The target is a PUA domain-containing protein from Candidatus Marsarchaeota group 2, or possibly one domain of it.

Target sequence: MVIKSWANLNFSTTIKYFKLHFISFKLSKQETDRFKVLLDYIGFDKKKDELWVLKIDKHLKAYLLNNKFPLLFEKDNCIFPTVIAAKTFEGYYSEAMVDQGAKPHILNGADLMAPGILSIDLKDSSNIVVIKSEDGAVLAVGRLVKDFIDSLNRKHGKVAENIHYLNDKLYRLLALRRGS

Starting nanobody, numbered sequentially like the target: QVQLVESGGGLVQAGGSLRLSCAASGRFVSSFNMGWFRQAPGKEREIVGAIDGLTGETYYADSVRGRVTISRDYAQNTVYLQMNSLKPEDTAVYYCAAAIITLPDFVTRPSLYDYWGQGTQVTVSS

Folding the sequences together gives this model.
């Protein structure tokens, strides 16, 4: 079953399909330590908390706090926050605010382009950018391109690749994964 | 752990107004989707309205549309339900609920909400 349109799926059938095809596994302490810096930032308690992995396909995994909260995903061996978690990571990643004209394009998977950016707060620790609307709503998670500074200075060209956005395929799978 | 505590319920005359509050505490609650549900005696629990944690978009049930407003104070982690032009039919126990993730088409389903408050009674007298 290919999940491309919500109009063609009922909720109960979609949940049953997801449970049959995607199972999560608890990570060991050693495996969890891969994410130590971020986990320390969010207050992960080694005594109370567990990190779980949901293996969606060969090149896509999600990492769930306590088998419930989707914190991160790994796509093609690169780690990104989920849009679900991005609000809780304020101050950790770079953030870009886009104008109302850019918002519908970002929500349809368009890359982040310099003319649509109202402001950007850069962090030097990663190439990840959380893309937000004027009102502060999280829209997407992107990956800054190598020459993004030039694009910003010229007010023209690509700043970030759109990797994951609200209501995309990954978001829908995570939302429907509910409950054991 | 996530906790939700409702307040502001009580007795009000028809045509009056009431503001319910839901104080949320716990890890990551600022990103959760928040909903208000109500249950009248002998009836099933039903949605009143919801606010998306990521976008701030609101949803309202047809039975209350135009008479209620949901707002959120992120600094205090509190969600409000402002109810105006109250009718005896609005008499119910009102529940605050939180969901880690929802889909726009499923915000009305109680089974998608992960955490629930204890409820607060609203009684609208004629």

All structures and binding effects described here were computed, and none was measured.

The first candidate carried A99P in the nanobody's CDR3, where the alanine only grazed the target's R178. It came out far behind the starting design in the prediction, with no reliable pose. So faint a contact hardly explains the loss, but proline restricts the backbone and may have disturbed the base of the loop. The starting design remained the reference.

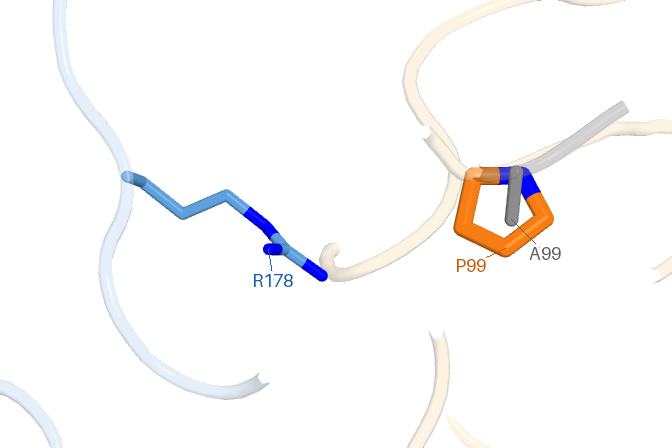
A99P beside target R178, with the old side chain gray, the new one orange and target residues blue. Throughout, dashed lines are the polar contacts of just the one model drawn; the text counts only contacts that most of the models share.

D114T, also in CDR3, replaced an aspartate that formed a salt bridge with the target's R178. The prediction put this candidate behind the reference and could not place it confidently. Threonine has no charge to offer an arginine, so the missing ion pair was the likely cause.

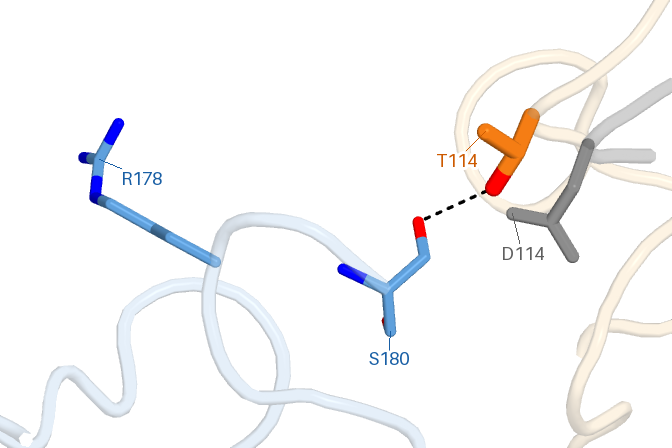
D114T with target R178 and S180.

T102L changed a CDR3 residue whose backbone hydrogen-bonded to Y171, in a target helix. This candidate came out ahead in the prediction and became the reference. Leucine kept that bond, and the differences appeared elsewhere. Binder residues F28, S31 and L54 gained packing against target F89, T88 and K87 respectively, while binder F32 and P104 lost their contacts with target F69 and N167. The nanobody may have settled more favorably, though leucine's own contacts did not explain the gain.

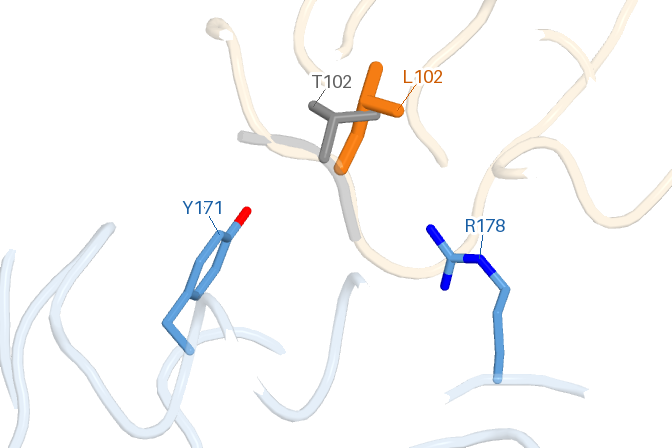
T102L with target Y171 and R178.

In CDR1, R27I replaced an arginine that made a salt bridge with the target's D49 and a hydrogen bond to the backbone of its G43. The candidate fell far behind in the prediction, and no dependable pose emerged. Isoleucine's side chain can make neither interaction, which suggested that these target loop residues provided an important polar anchor.

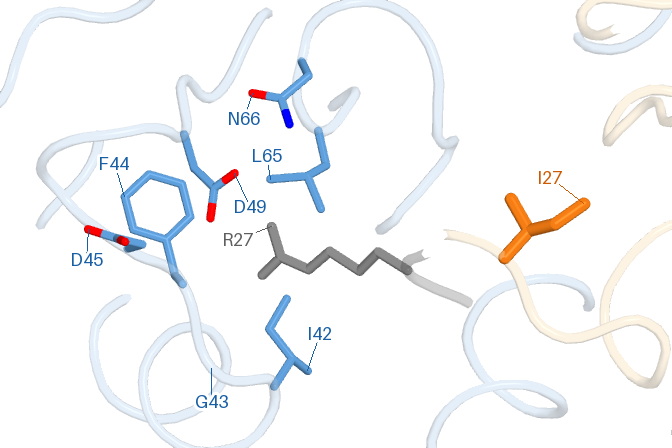
R27I laid onto the earlier design's pose, with target I42, G43, F44, D45, D49, L65 and N66.

Y115L altered a tyrosine at the end of CDR3 that only brushed the target's K68. In the prediction it landed far behind the reference, without a trustworthy pose. The direct contact seemed too slight to account for that. Perhaps the aromatic ring helped support the nanobody's own loop.

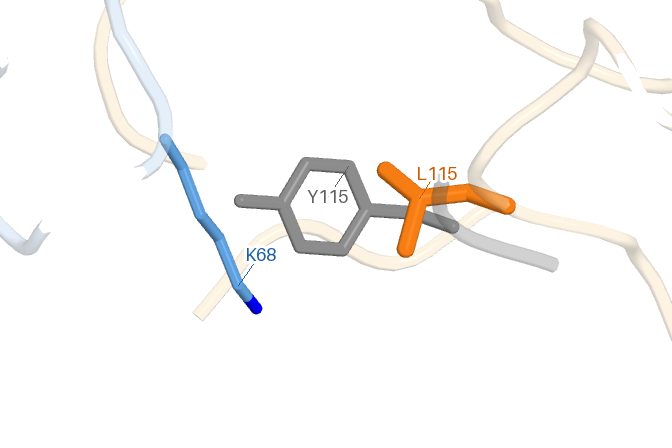
Y115L with target K68.

I100L exchanged one isomer for another at a CDR3 position that packed against K68 and F69 on a target strand. This came out far behind in the prediction, and its placement was uncertain. The two side chains are similarly large and hydrophobic, so shape probably mattered: isoleucine branches closer to the backbone, which affects both packing and loop conformation.

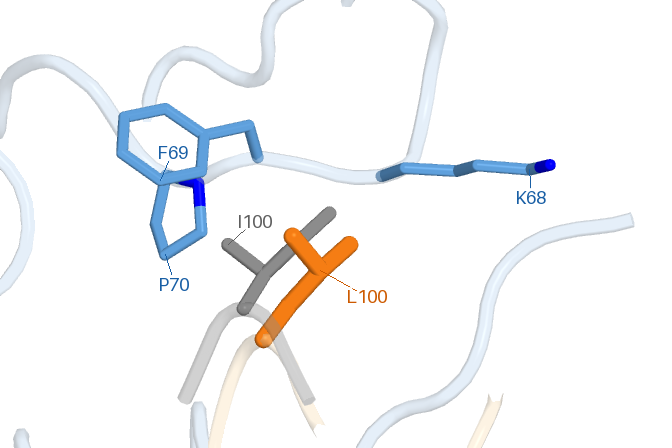
I100L with target K68, F69 and P70.

L54A shortened a CDR2 leucine that rested against the target's I84, K87 and Y171. The prediction left it far behind the reference. Alanine made only glancing contact with target A137 and V138. Binder P104 regained target N167, but binder F28 lost target F89, and binder S31 lost its packing and hydrogen bond with target T88. A methyl group was probably too small to fill the leucine's place, loosening CDR1's hold as well.

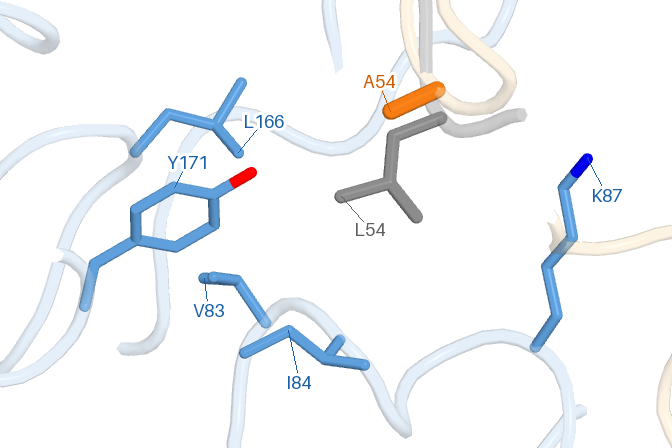
L54A with target V83, I84, K87, L166 and Y171.

Next door, T55S removed a methyl group from a threonine that lightly touched the target's A137 and L166. The candidate came out ahead in the prediction and took over as the reference, now carrying T102L/T55S. Serine touched the same residues just as lightly. Binder S31 and P104 gained packing against target K87 and N167 respectively, while binder L54 lost target Y171. The smaller side chain may have let CDR2 sit more comfortably, but the contacts offered no clear explanation.

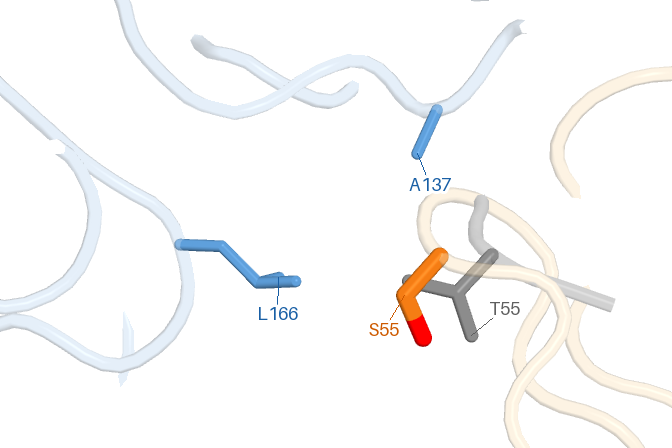
T55S with target A137 and L166.

G56L added a side chain to CDR2 where glycine had made no lasting contact with the target. The prediction placed it ahead, and T102L/T55S/G56L became the reference. The new leucine packed against G136 and A137 in a target loop. Such small residues leave the backbone accessible, and covering it with a nonpolar side chain plausibly extended the interface.

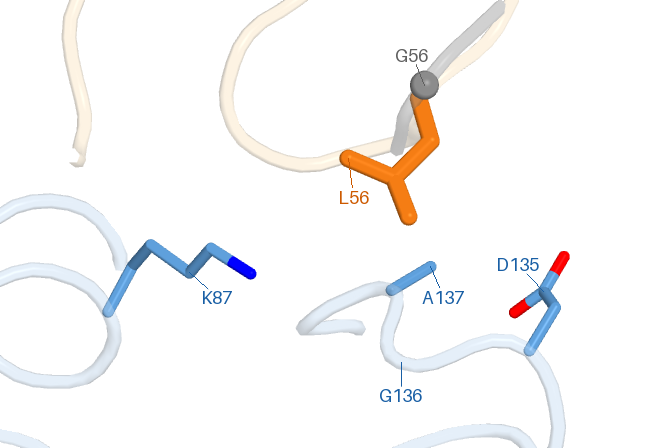
G56L with target K87, D135, G136 and A137.

L54E put a negative charge in place of the CDR2 leucine, which by now packed against the target's V83, I84, K87 and L166 and shared a backbone-to-backbone hydrogen bond with its V138. The candidate came out far behind in the prediction. Glutamate formed a salt bridge with target K87, but the pose shifted. Binder L56 left the target loop and binder L102 lost its bond to target Y171, while binder L112 picked up target L176 and binder D114 and Y115 engaged target K68. The ion pair apparently could not repay the loss of hydrophobic packing.

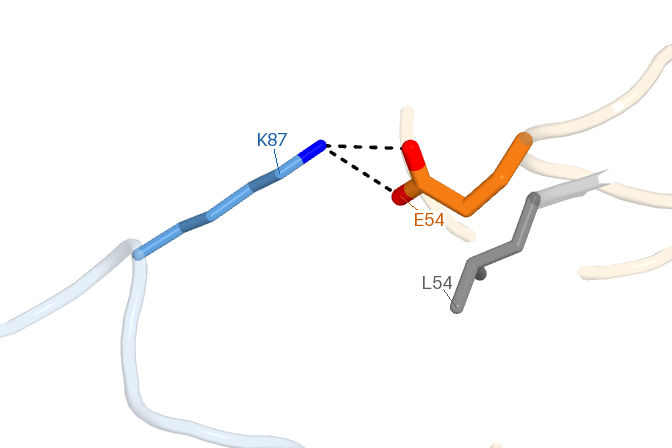
L54E with target K87, the old binder laid onto the new pose.

F28I replaced a CDR1 phenylalanine nestled among the target's L65, F69, T88 and F89. This one finished behind the reference in the prediction. Of those partners, isoleucine kept only F69. Binder S31 gained packing on target I84, but binder L102 lost its hydrogen bond to target Y171. This partly aromatic patch seemed to need the reach and flat face of a ring.

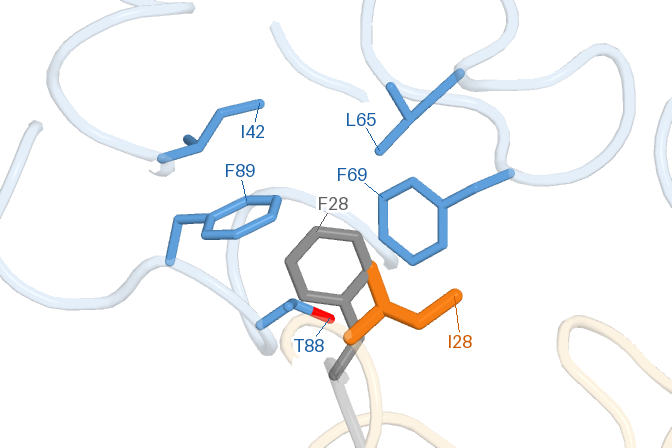
F28I with target I42, L65, F69, T88 and F89.

L54F placed a larger hydrophobic residue at the CDR2 site against target V83, I84, K87, V138 and L166. It trailed far behind in the prediction. Phenylalanine retained only I84 and K87, the backbone bond to V138 disappeared, and binder L56 lost target G136 and A137. Together with the alanine and glutamate results, this suggested a site that was selective for size and shape as well as nonpolar character.

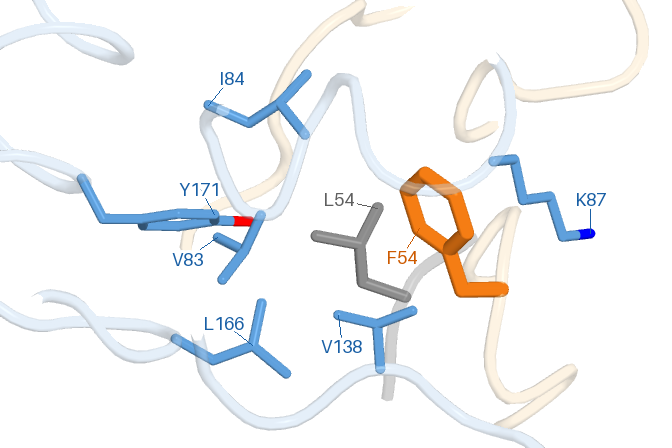
L54F with target V83, I84, K87, V138, L166 and Y171.

I101Y enlarged a CDR3 isoleucine that packed against the target's helical residues I84, Y171, L174 and A175. The prediction had it behind the reference. Tyrosine reached target P70 and R178 and hydrogen-bonded to the backbone of L174, but gave up Y171. Binder G53 gained a backbone hydrogen bond to target K87, while binder L54 lost target V83. The new interactions may have cost the design a snug fit between the helices.

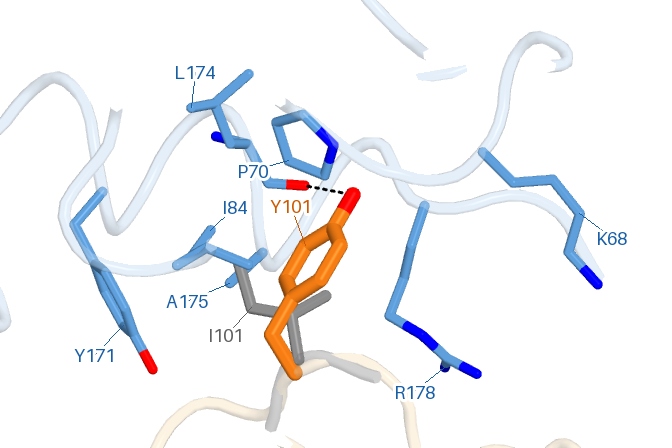
I101Y with target K68, P70, I84, Y171, L174, A175 and R178.

S55F put an aromatic ring on the CDR2 position where serine skimmed the target's A137 and L166. Far behind the reference was where it came out in the prediction. Phenylalanine packed against target L107, A137, L139 and L166, but the pose moved, separating binder L54 from target L166 and binder L56 from target G136 and A137. The ring seemingly made room at its neighbors' expense, consistent with serine's earlier advantage over threonine.

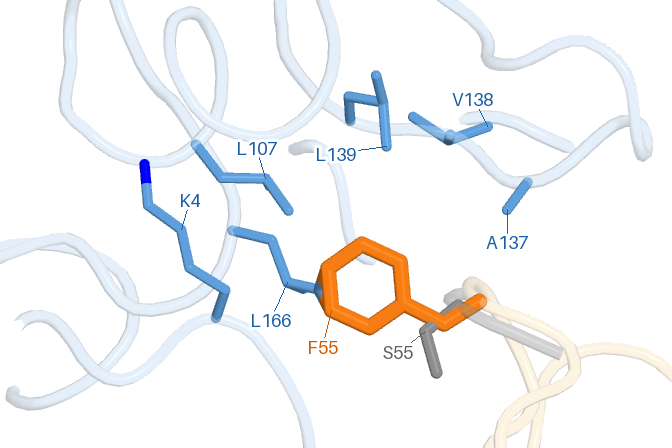
S55F with target K4, L107, A137, V138, L139 and L166.

I101S put a small polar residue where the CDR3 isoleucine met target I84, Y171, L174 and A175. It came out behind in the prediction. Serine kept all these partners except L174. As with tyrosine, binder G53 gained a backbone bond to target K87 and binder L54 lost target V83. Both results pointed to a medium-sized hydrophobic side chain as the best fit among those tried.

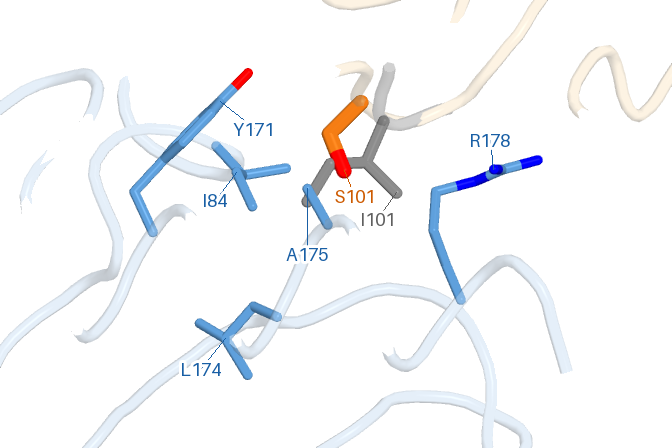
I101S with target I84, Y171, L174, A175 and R178.

Y113W enlarged a CDR3 tyrosine that made only marginal contact with the target's R178. The prediction put it about level with the reference, which stayed in place. Tryptophan had no persistent target contact, so this position probably lay too far toward the edge for the exchange to matter.

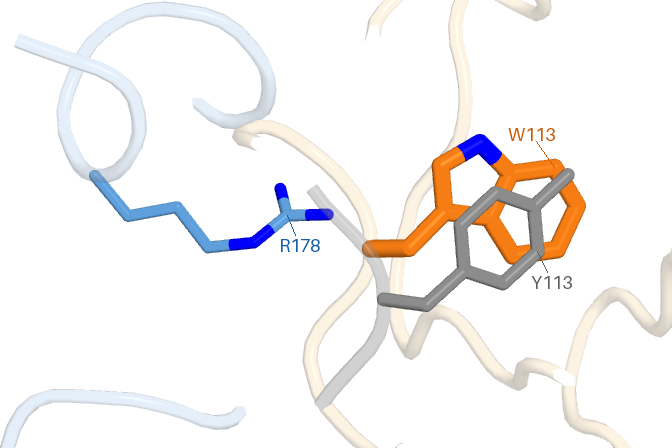
Y113W with target R178.

The best design overall was T102L/T55S/G56L, which came out far ahead of the starting nanobody in the prediction and had a confidently modelled interface.

Final sequence: QVQLVESGGGLVQAGGSLRLSCAASGRFVSSFNMGWFRQAPGKEREIVGAIDGLSLETYYADSVRGRVTISRDYAQNTVYLQMNSLKPEDTAVYYCAAAIILLPDFVTRPSLYDYWGQGTQVTVSS

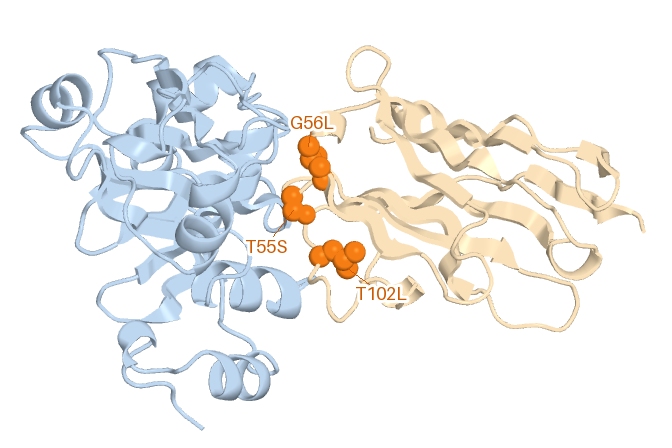
The final complex, with the target pale blue, the binder pale orange and the side chains that differ from the start as orange spheres.

For this target, the predictions favored closely fitted hydrophobic side chains backed by charged anchors. On the binder, that meant an aromatic F28 against target L65, F69, T88 and F89, a leucine at 54 against target V83, I84, K87 and L166, and isoleucines at 100 and 101 against target F69 and the helical surface around I84 and Y171. They also favored a small serine at 55, a leucine at 56 covering target G136 and A137, and leucine over threonine at 102.

The charged anchors to keep were binder R27, paired with target D49, and binder D114, paired with target R178. The final model also showed binder S31 hydrogen-bonded to target T88, binder L103 against the target's Y171–L176 helix, and binder D105 paired with target R172, though no mutation tested these.

The predictions argued against removing those anchors, placing bulk at binder position 55, or making 54 or 101 much smaller, larger or more polar. They also disfavored proline at 99 and leucine at 100 or 115, so neither a faint contact nor a conservative exchange guaranteed a safe mutation. New contacts were a poor bargain in these models when they displaced packing that was already there.